# Editing a minibinder against RadC

The target was the DNA repair protein RadC from Agathobacter.

Target sequence: MSDTVYVLDQVGIRLVKEKTLISDTQLKRPEQVVGFVSDILREYDREVMCVICLNAKLQPVNMCICSMGAIDKAIASPREIMKTAILSNANGFIILHNHPGGSSQPSLEDIHVTDVMSKAGELLGIPLYDHIIAAAGSDEIYSFYEKGSMPQSQLKYADRVADINLRSDRTETNEIKKQLKLHQRKI

Starting minibinder sequence: SPPDLKIWHKDFVSRETGIPYFILLVKQGDKVIIVLLTDESVIAINVNGEAEHVYERLKAALQDDDFAEEVIRLAEMEKAGRPEASRLIRAAMQ

Predicted structure:
């Protein structure tokens, strides 16, 4: 029996079944899907965060709205974004959201979430390829990748290696407590 | 999906702080890591040993909420640079 707790998040099922996204142009390459989804997100009157999941050939396989606007806070949840990518069996992902206020410039929170998601993606082998911001009222976008704003890999494996002596469940727990080492990043 | 990548995950809210974590156990090749993801940060813990054995043992242990809480507590203490996270090591050095 799987010990993964299945909280079936039906968000993806709703988007697929009720709102078929129809394009008159191909949606084969990531930039095509980004352009298409950006136009959709510009119409929202609140911040909406999407994940575009990619397969091993970097082809988009789905899109999921993973969070909708909090009143006065960044809408992104790194936990929910990463969970969406994992549950979609993604080999990589793009995050995309809108600014209803009309500026595509990233906030400090947008920069922060990009850093967290880039680091998490690297650790999991499911890289974040870009973060796109679509501005309301124009065709303006901000691409972290194109602007050179994607975080550089700061995961130096300064191998903080824990020697874990696994014997019994209780003994293993105590040994793990004793010998854990941490690889830590400033975010 | 690469055949040598295994990911196990658990949602867990720290009972001590109320902070929600997405706990991930990742095996890729010979590497096993525990990743603690919050809305504000990511912490990685490298784990030594034979990867398949370590992965299965940690997967079982992390299902215990007390163990998960202790992993989080130790990880956050190490992130903060607190001396108490290193106290046992320092005592052994004397």
């Amino acid at each position: 029996m799987s010990d993964t707790v299945y909280v079936l998040d039906q968000v993806g099922i709703r988007l697929v079944k009720e709102k078929t996204l129809i394009s008159d142009t191909q949606l084969k390459r990531p930039e095509q899907v980004v352009g298409f989804v950006s136009d959709i997100l510009r119409e929202y009157d609140r911040e909406v965060m999407c994940v575009i999941c990619l397969n091993a050939k970097l082809q988009p396989v789905n899109m999921c709205i993973c969070s909708m606007g909090a009143i006065d806070k960044a809408i992104a949840s790194p936990r929910e974004i990463m969970k969406t990518a994992i549950l979609s069996n993604a080999n990589g992902f793009i995050i995309l959201h809108n600014h209803p206020g009309g500026s595509s410039q990233p906030s400090l929170e947008d920069i922060h979430v990009t850093d967290v998601m880039s680091k998490a993606g690297e650790l999991l082998g499911i890289p974040l390829y870009d973060h796109i911001i679509a501005a309301a009222g124009s065709d303006e976008i901000y691409s972290f990748y194109e602007k050179g704003s994607m975080p550089q890999s700061q995961l130096k494996y300064a191998d903080r290696v824990a020697d874990i002596n696994l014997r019994s469940d209780r003994t293993e727990t105590n040994e793990i407590k004793k010998q854990l080492k941490l690889h830590q990043r400033k975010i | 999906s690469p055949p040598d990548l295994k990911i196990w995950h658990k949602d867990f809210v720290s009972r001590e702080t109320g902070i929600p974590y997405f706990i991930l156990l990742v095996k890729q090749g010979d590497k096993v890591i525990i990743v603690l993801l919050t809305d504000e940060s990511v912490i990685a813990i490298n784990v030594n040993g034979e990867a398949e054995h370590v992965y299965e043992r940690l997967k079982a242990a992390l299902q215990d909420d007390d163990f998960a809480e202790e992993v989080i507590r130790l990880a956050e203490m190490e992130k903060a640079g607190r001396p108490e996270a290193s106290r046992l090591i320092r005592a052994a050095m004397q």

All structures and binding effects described here were predicted by computation, and none was measured.

1. The W8N/H9L edits seemed to hurt predicted binding badly. Both sat on the binder's first strand, where W8 had made no lasting contact with RadC and H9 had only grazed target I86 and L87. The edited binder could not be placed reliably on the target. Losing the large tryptophan may have unsettled the fold, but the effects of the two edits could not be separated.

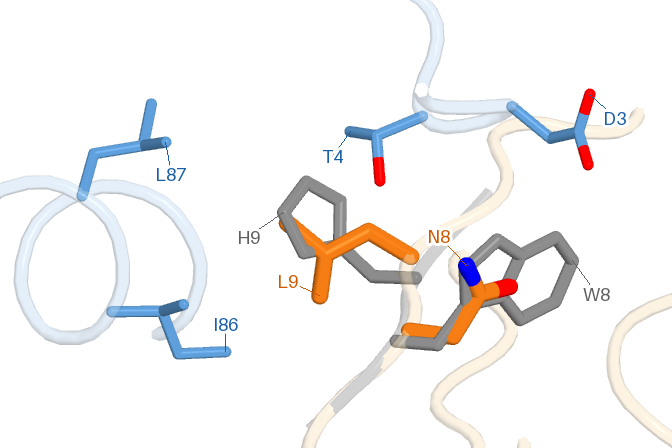
W8N/H9L laid onto the parent's pose near target I86 and L87, with old side chains gray, new ones orange and target residues blue. Dashes in these pictures mark polar contacts in a single prediction; the discussion ignores those that don't recur across predictions.

2. Predicted affinity following I43V/A75T turned out far lower. Neither I43, on the binder's fourth strand, nor A75, on its second helix, had been in steady contact with the target, and the new design had no dependable bound structure. The contacts did not explain the loss, although disturbed packing within the binder was one possibility.

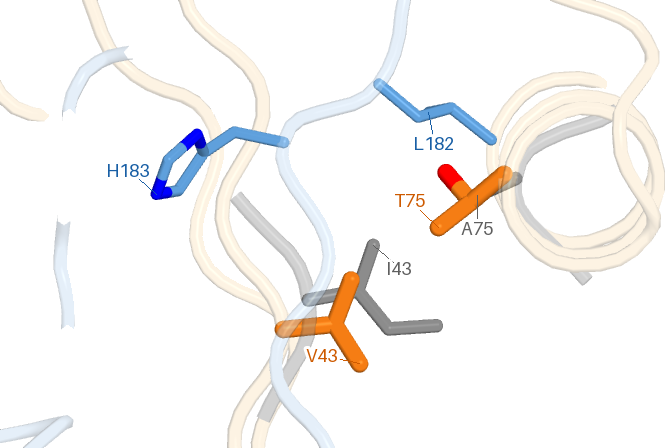
I43V/A75T overlaid on the parent's pose, with target L182 and H183.

3. The modelled interaction of the N46L/R57K design lost strength against the parent sequence. Binder N46, on the fourth strand, had brushed target Y157, R160, V161 and A162, while R57, on the first helix, had rested against target E172 and formed a salt bridge with it. No convincing pose emerged after the edits. Either the loss of a polar amide or the reshaped positive side chain could have contributed.

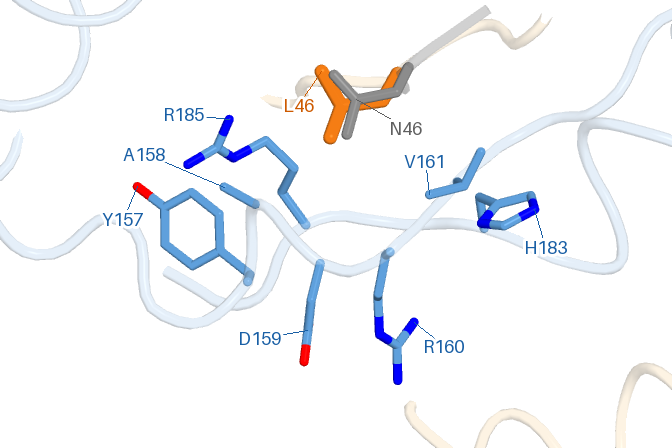
The N46L edit, with target residues including Y157, R160 and V161.

4. Carrying P20W, the binder was predicted to attach much less firmly. P20, on its second strand, had lain against target R79, and with tryptophan there the binder's position became uncertain. A bulky indole probably could not fit where the compact proline ring had met the arginine.

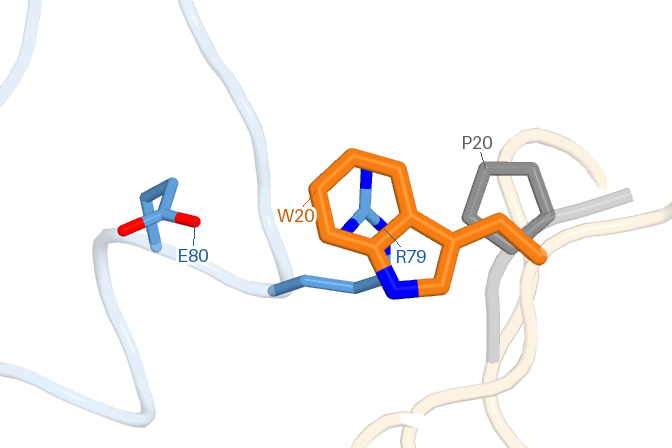
P20W laid onto the parent's pose beside target R79 and E80.

5. The I33F edit appeared to do considerable harm to computed binding. On the binder's third strand, I33 had made only glancing contact with target L123 and Y157. Phenylalanine offered more nonpolar surface, yet it produced no reliable complex, which suggested that a rigid ring fitted this spot less well than a branched aliphatic side chain.

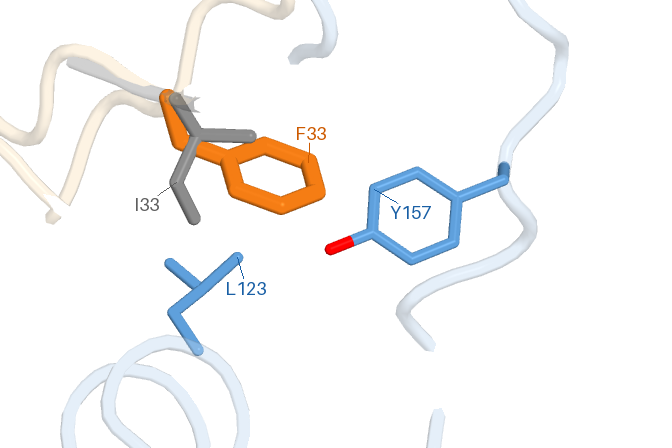
I33F superimposed on the parent's pose, with target L123 and Y157.

6. Expected affinity after F22D came out far lower. From the binder's second strand, F22 had nestled against target R79, M82, K83 and I86, whereas the aspartate design had no well-defined pose. An acid might look like a natural partner for arginine and lysine, but their long hydrocarbon stems, together with methionine and isoleucine, likely made this a patch that needed nonpolar cover.

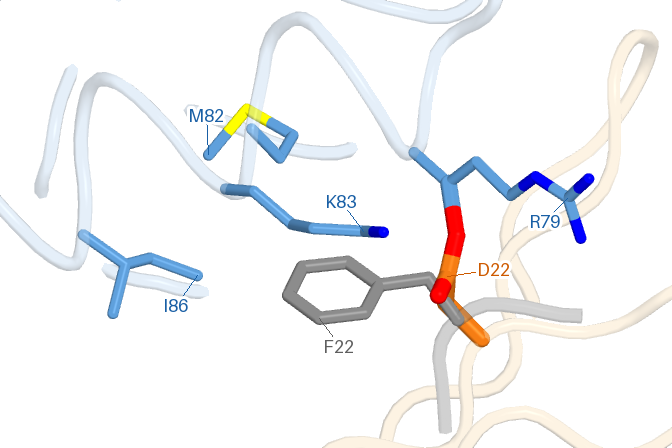
F22D among target R79, M82, K83 and I86.

7. With R57K alone, the predicted interaction was weaker than that of the parent sequence. The binder's arginine had supplied both packing and a salt bridge to target E172. Lysine merely skimmed target S168, and the pose shifted. Keeping the positive charge was apparently not enough, perhaps because arginine reaches farther and has a broader hydrogen-bonding tip. This edit could also have accounted for the loss in design 3.

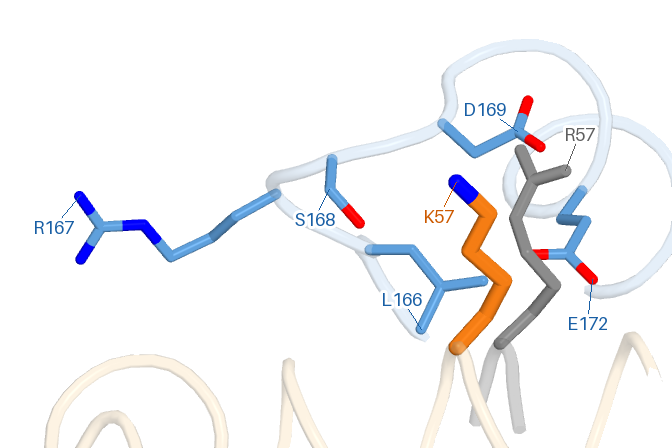
R57K beside a target stretch that includes S168 and E172.

8. With Q28M in place, the binder was expected to hold the target far less firmly. Q28, on the second strand, had only lightly touched target G125, and the methionine design could not be positioned with confidence. So slight a contact did not explain so large a loss, and the starting design remained the parent sequence.

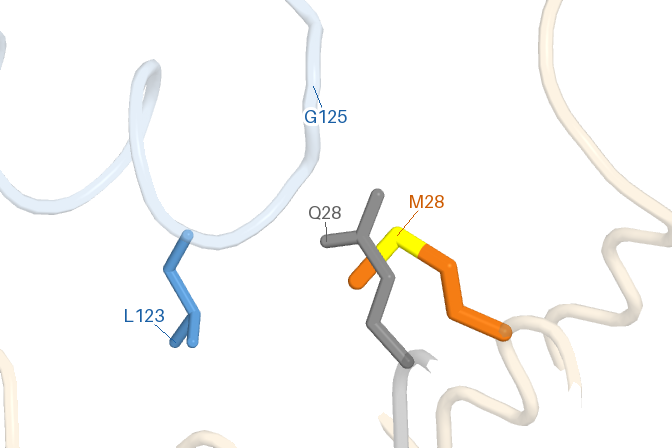
Q28M near target L123 and G125.

9. The F22L edit seemed to help predicted binding greatly. Leucine kept the second strand's packing against target R79 and K83 but gave up the ring's contacts with M82 and I86. The pose shifted: binder I7 and V35 both gained packing against target L124, and binder N46 formed a backbone-to-backbone hydrogen bond with target A162. A smaller side chain that was still nonpolar, unlike aspartate, may have let the whole sheet settle more closely. This design became the parent sequence.

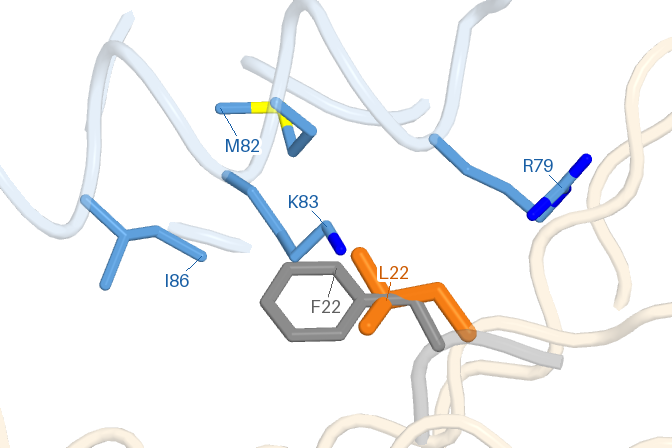
F22L with target R79, M82, K83 and I86.

10. Computed affinity following D39Q turned out lower than for the new parent sequence. In a binder loop, D39 had hydrogen-bonded to target S77, leaned on S77 and P78, and formed a salt bridge with R79. Glutamine replaced all this with a hydrogen bond to the backbone of target A76. Binder V42 gained packing against target V116, but the short, charged aspartate appeared to be the better match for neighboring serine and arginine side chains.

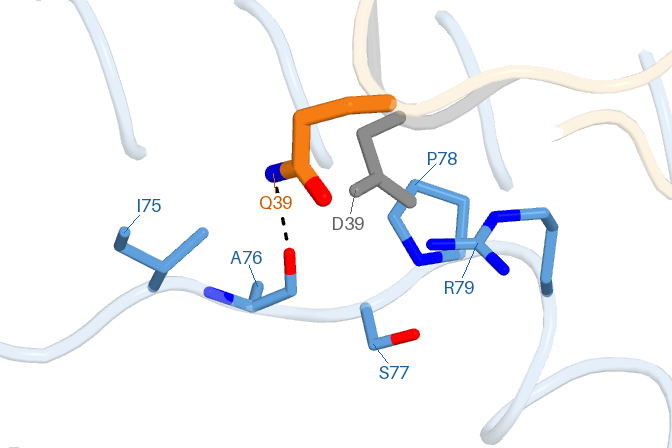
D39Q alongside target A76, S77, P78 and R79.

11. The interaction modelled for L37Q/S41G fell far below that of the parent sequence. L37, on the binder's third strand, had been tucked against target P78, R79, M82 and A120, while loop residue S41 had just grazed target V116. The edited design had no trustworthy pose. Burying an amide in that largely nonpolar patch was a plausible cost, though glycine could also have loosened the loop.

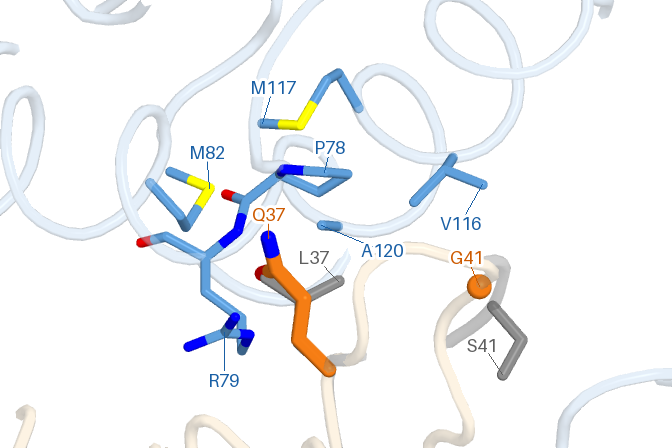
L37Q/S41G laid onto the parent's pose, with target P78, R79, M82, V116 and A120.

12. Carrying V71M/R73I, the binder was predicted to attach about as firmly as before. Both edits lay on its second helix. The longer M71 turned a faint contact with target L180 into real packing, while I73 lost the arginine's light touch on target Q184. These changes may have cancelled out or simply mattered little, and neither was kept.

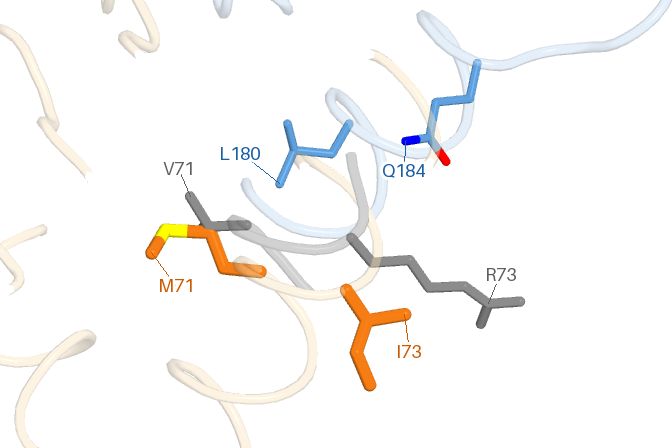
V71M/R73I near target L180 and Q184.

13. The A44G edit seemed to do almost nothing to predicted binding. On the binder's fourth strand, A44 had packed against target L123 and made backbone hydrogen bonds with D159 and V161. Glycine retained only faint contact with those residues and R160, and binder I45 lost its packing against target I164. The interface apparently tolerated these losses, but the parent sequence stayed as it was.

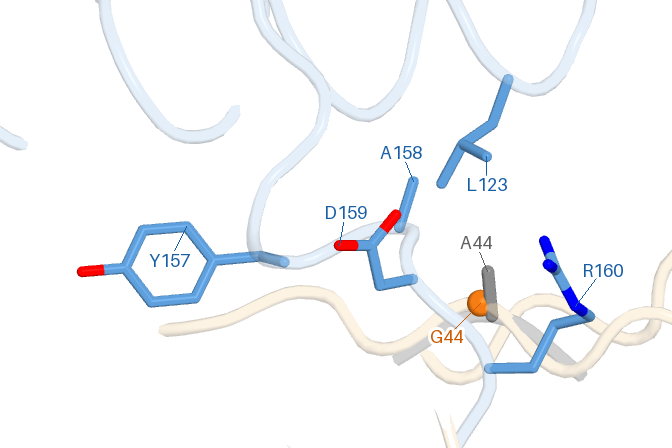
A44G with target L123 and the stretch from Y157 to R160.

14. Modelled affinity after A75V/K79Y proved far lower. Both positions, on the binder's second helix, had lightly touched target V161. Afterward, V75 had no steady contact and Y79 only brushed target K156 and Y157. Binder A44 lost its backbone hydrogen bond to target V161, yet binder H9 and I33 gained packing against target K83 and L123, respectively, and binder D64 gained a salt bridge to target K177. This mixed picture did not account for the size of the drop.

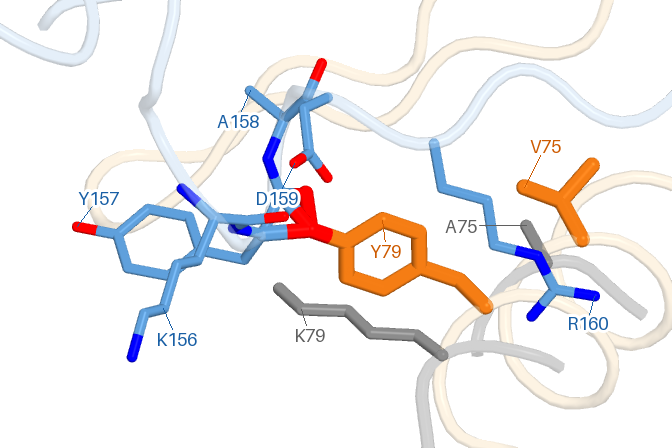
A75V/K79Y near target K156 through R160, with the parent binder laid onto the new pose.

15. The computed interaction of the D11E/V54M design lost strength against the parent sequence. On the binder's first strand, E11 preserved the packing and salt bridge with target K83 but came close to the negatively charged target E80. On the first helix, M54 rested against target L166 as valine had. The pose shifted, removing binder I43's packing against target V161 and the backbone hydrogen bonds from binder A44 and N46 to target V161 and A162. Charge repulsion or the added bulk of methionine might have driven the movement.

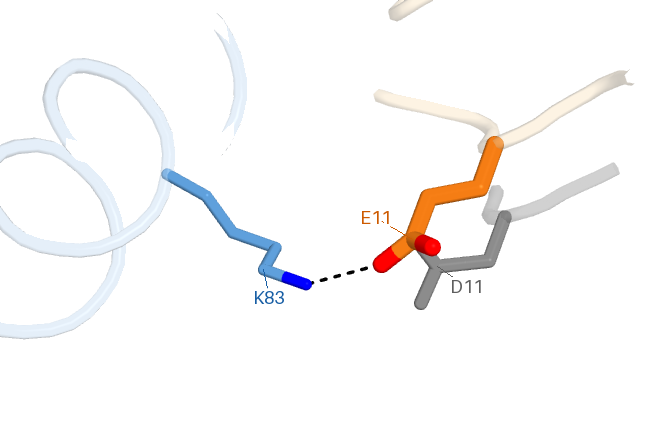
The D11E edit beside target K83.

16. With L88V, the binder was expected to grip the target with roughly equal firmness. Neither leucine nor valine at this third-helix position made steady contact with RadC, which probably explained the tolerance. Elsewhere, binder H9 gained packing against target K83, as did binder N46 against target D163, but there was no clear benefit and the edit was dropped.

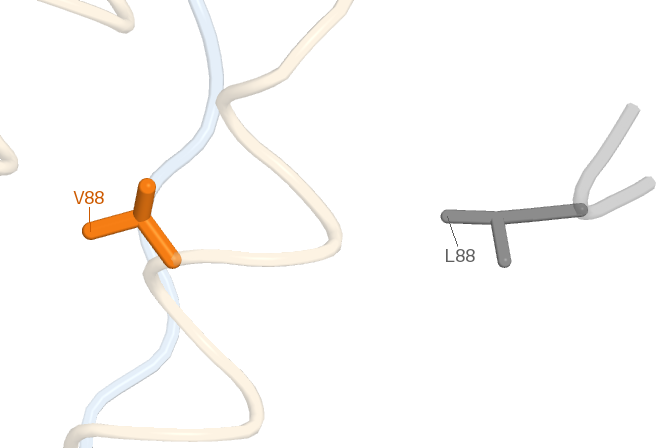
L88V with the parent binder laid onto the new pose and no target residue close enough to draw.

17. The L24A/A44G edits seemed to help predicted binding. On the binder's second strand, L24 had packed against target L124, which alanine now only grazed. G44 gave up the alanine's packing against target L123 and its backbone hydrogen bonds to D159 and V161, while binder H9 gained packing against target K83. Because A44G alone had made little difference in design 13, the gain likely came from L24A, either by itself or together with the glycine. Trimming the leucine may have eased crowding between the sheet and the target helix. Both edits were kept.

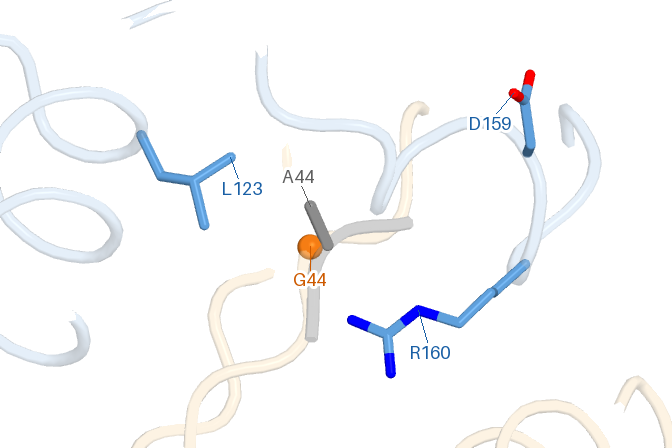
The A44G edit with target L123, D159 and R160.

The best design overall was design 17, which carried F22L/L24A/A44G and was predicted to bind far better than the starting design, with a confidently modelled interface.

Final sequence: SPPDLKIWHKDFVSRETGIPYLIALVKQGDKVIIVLLTDESVIGINVNGEAEHVYERLKAALQDDDFAEEVIRLAEMEKAGRPEASRLIRAAMQ

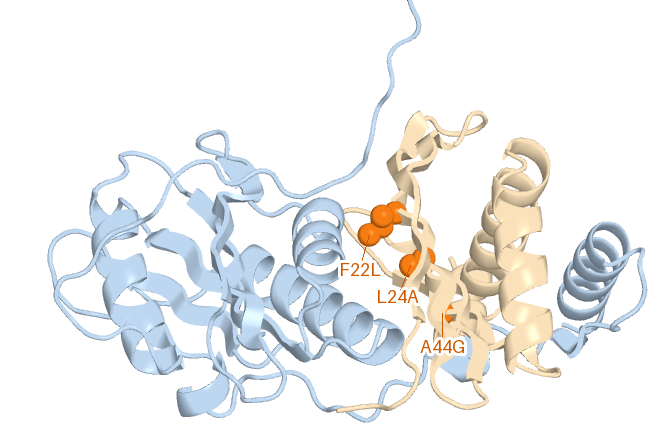
The whole final complex, with the target pale blue, the binder pale orange and side chains that differ from the start shown as orange spheres.

Against RadC, the predictions favored a sheet presenting modestly sized nonpolar side chains to the target's helices. Binder L22 met target R79 and K83, and binder L37 covered target P78, R79, M82 and A120. Binder I7, V26 and V35 gathered around target L124, with binder V42 against target K119 and A120 and binder H9 against target K83, I86 and L87. Fit appeared to matter more than bulk: leucine beat phenylalanine at binder position 22, compact proline suited position 20, and alanine was preferred at 24, at least alongside G44.

Around that core, the favored designs kept short acidic side chains at binder D11, facing target K83, and binder D39, facing target S77 and R79. Arginine outperformed lysine at binder position 57, although its salt bridge was not among the final contacts. The binder's fourth strand also paired with the target, with N46 and N48 hydrogen-bonding to the backbone of target I164, while nonpolar binder residues I45, V47 and V54 covered the patch formed by target I164 and L166.

The predictions argued against a charge at binder position 22, large aromatic rings at 20 and 33, a neutral amide at 39 and methionine at 28. Glutamine at 37 and a longer acid at 11 also looked unfavorable, though each was tested only alongside another edit. Several large predicted losses came from positions with little or no target contact, so a sparse set of contacts was no assurance that a residue could be changed freely.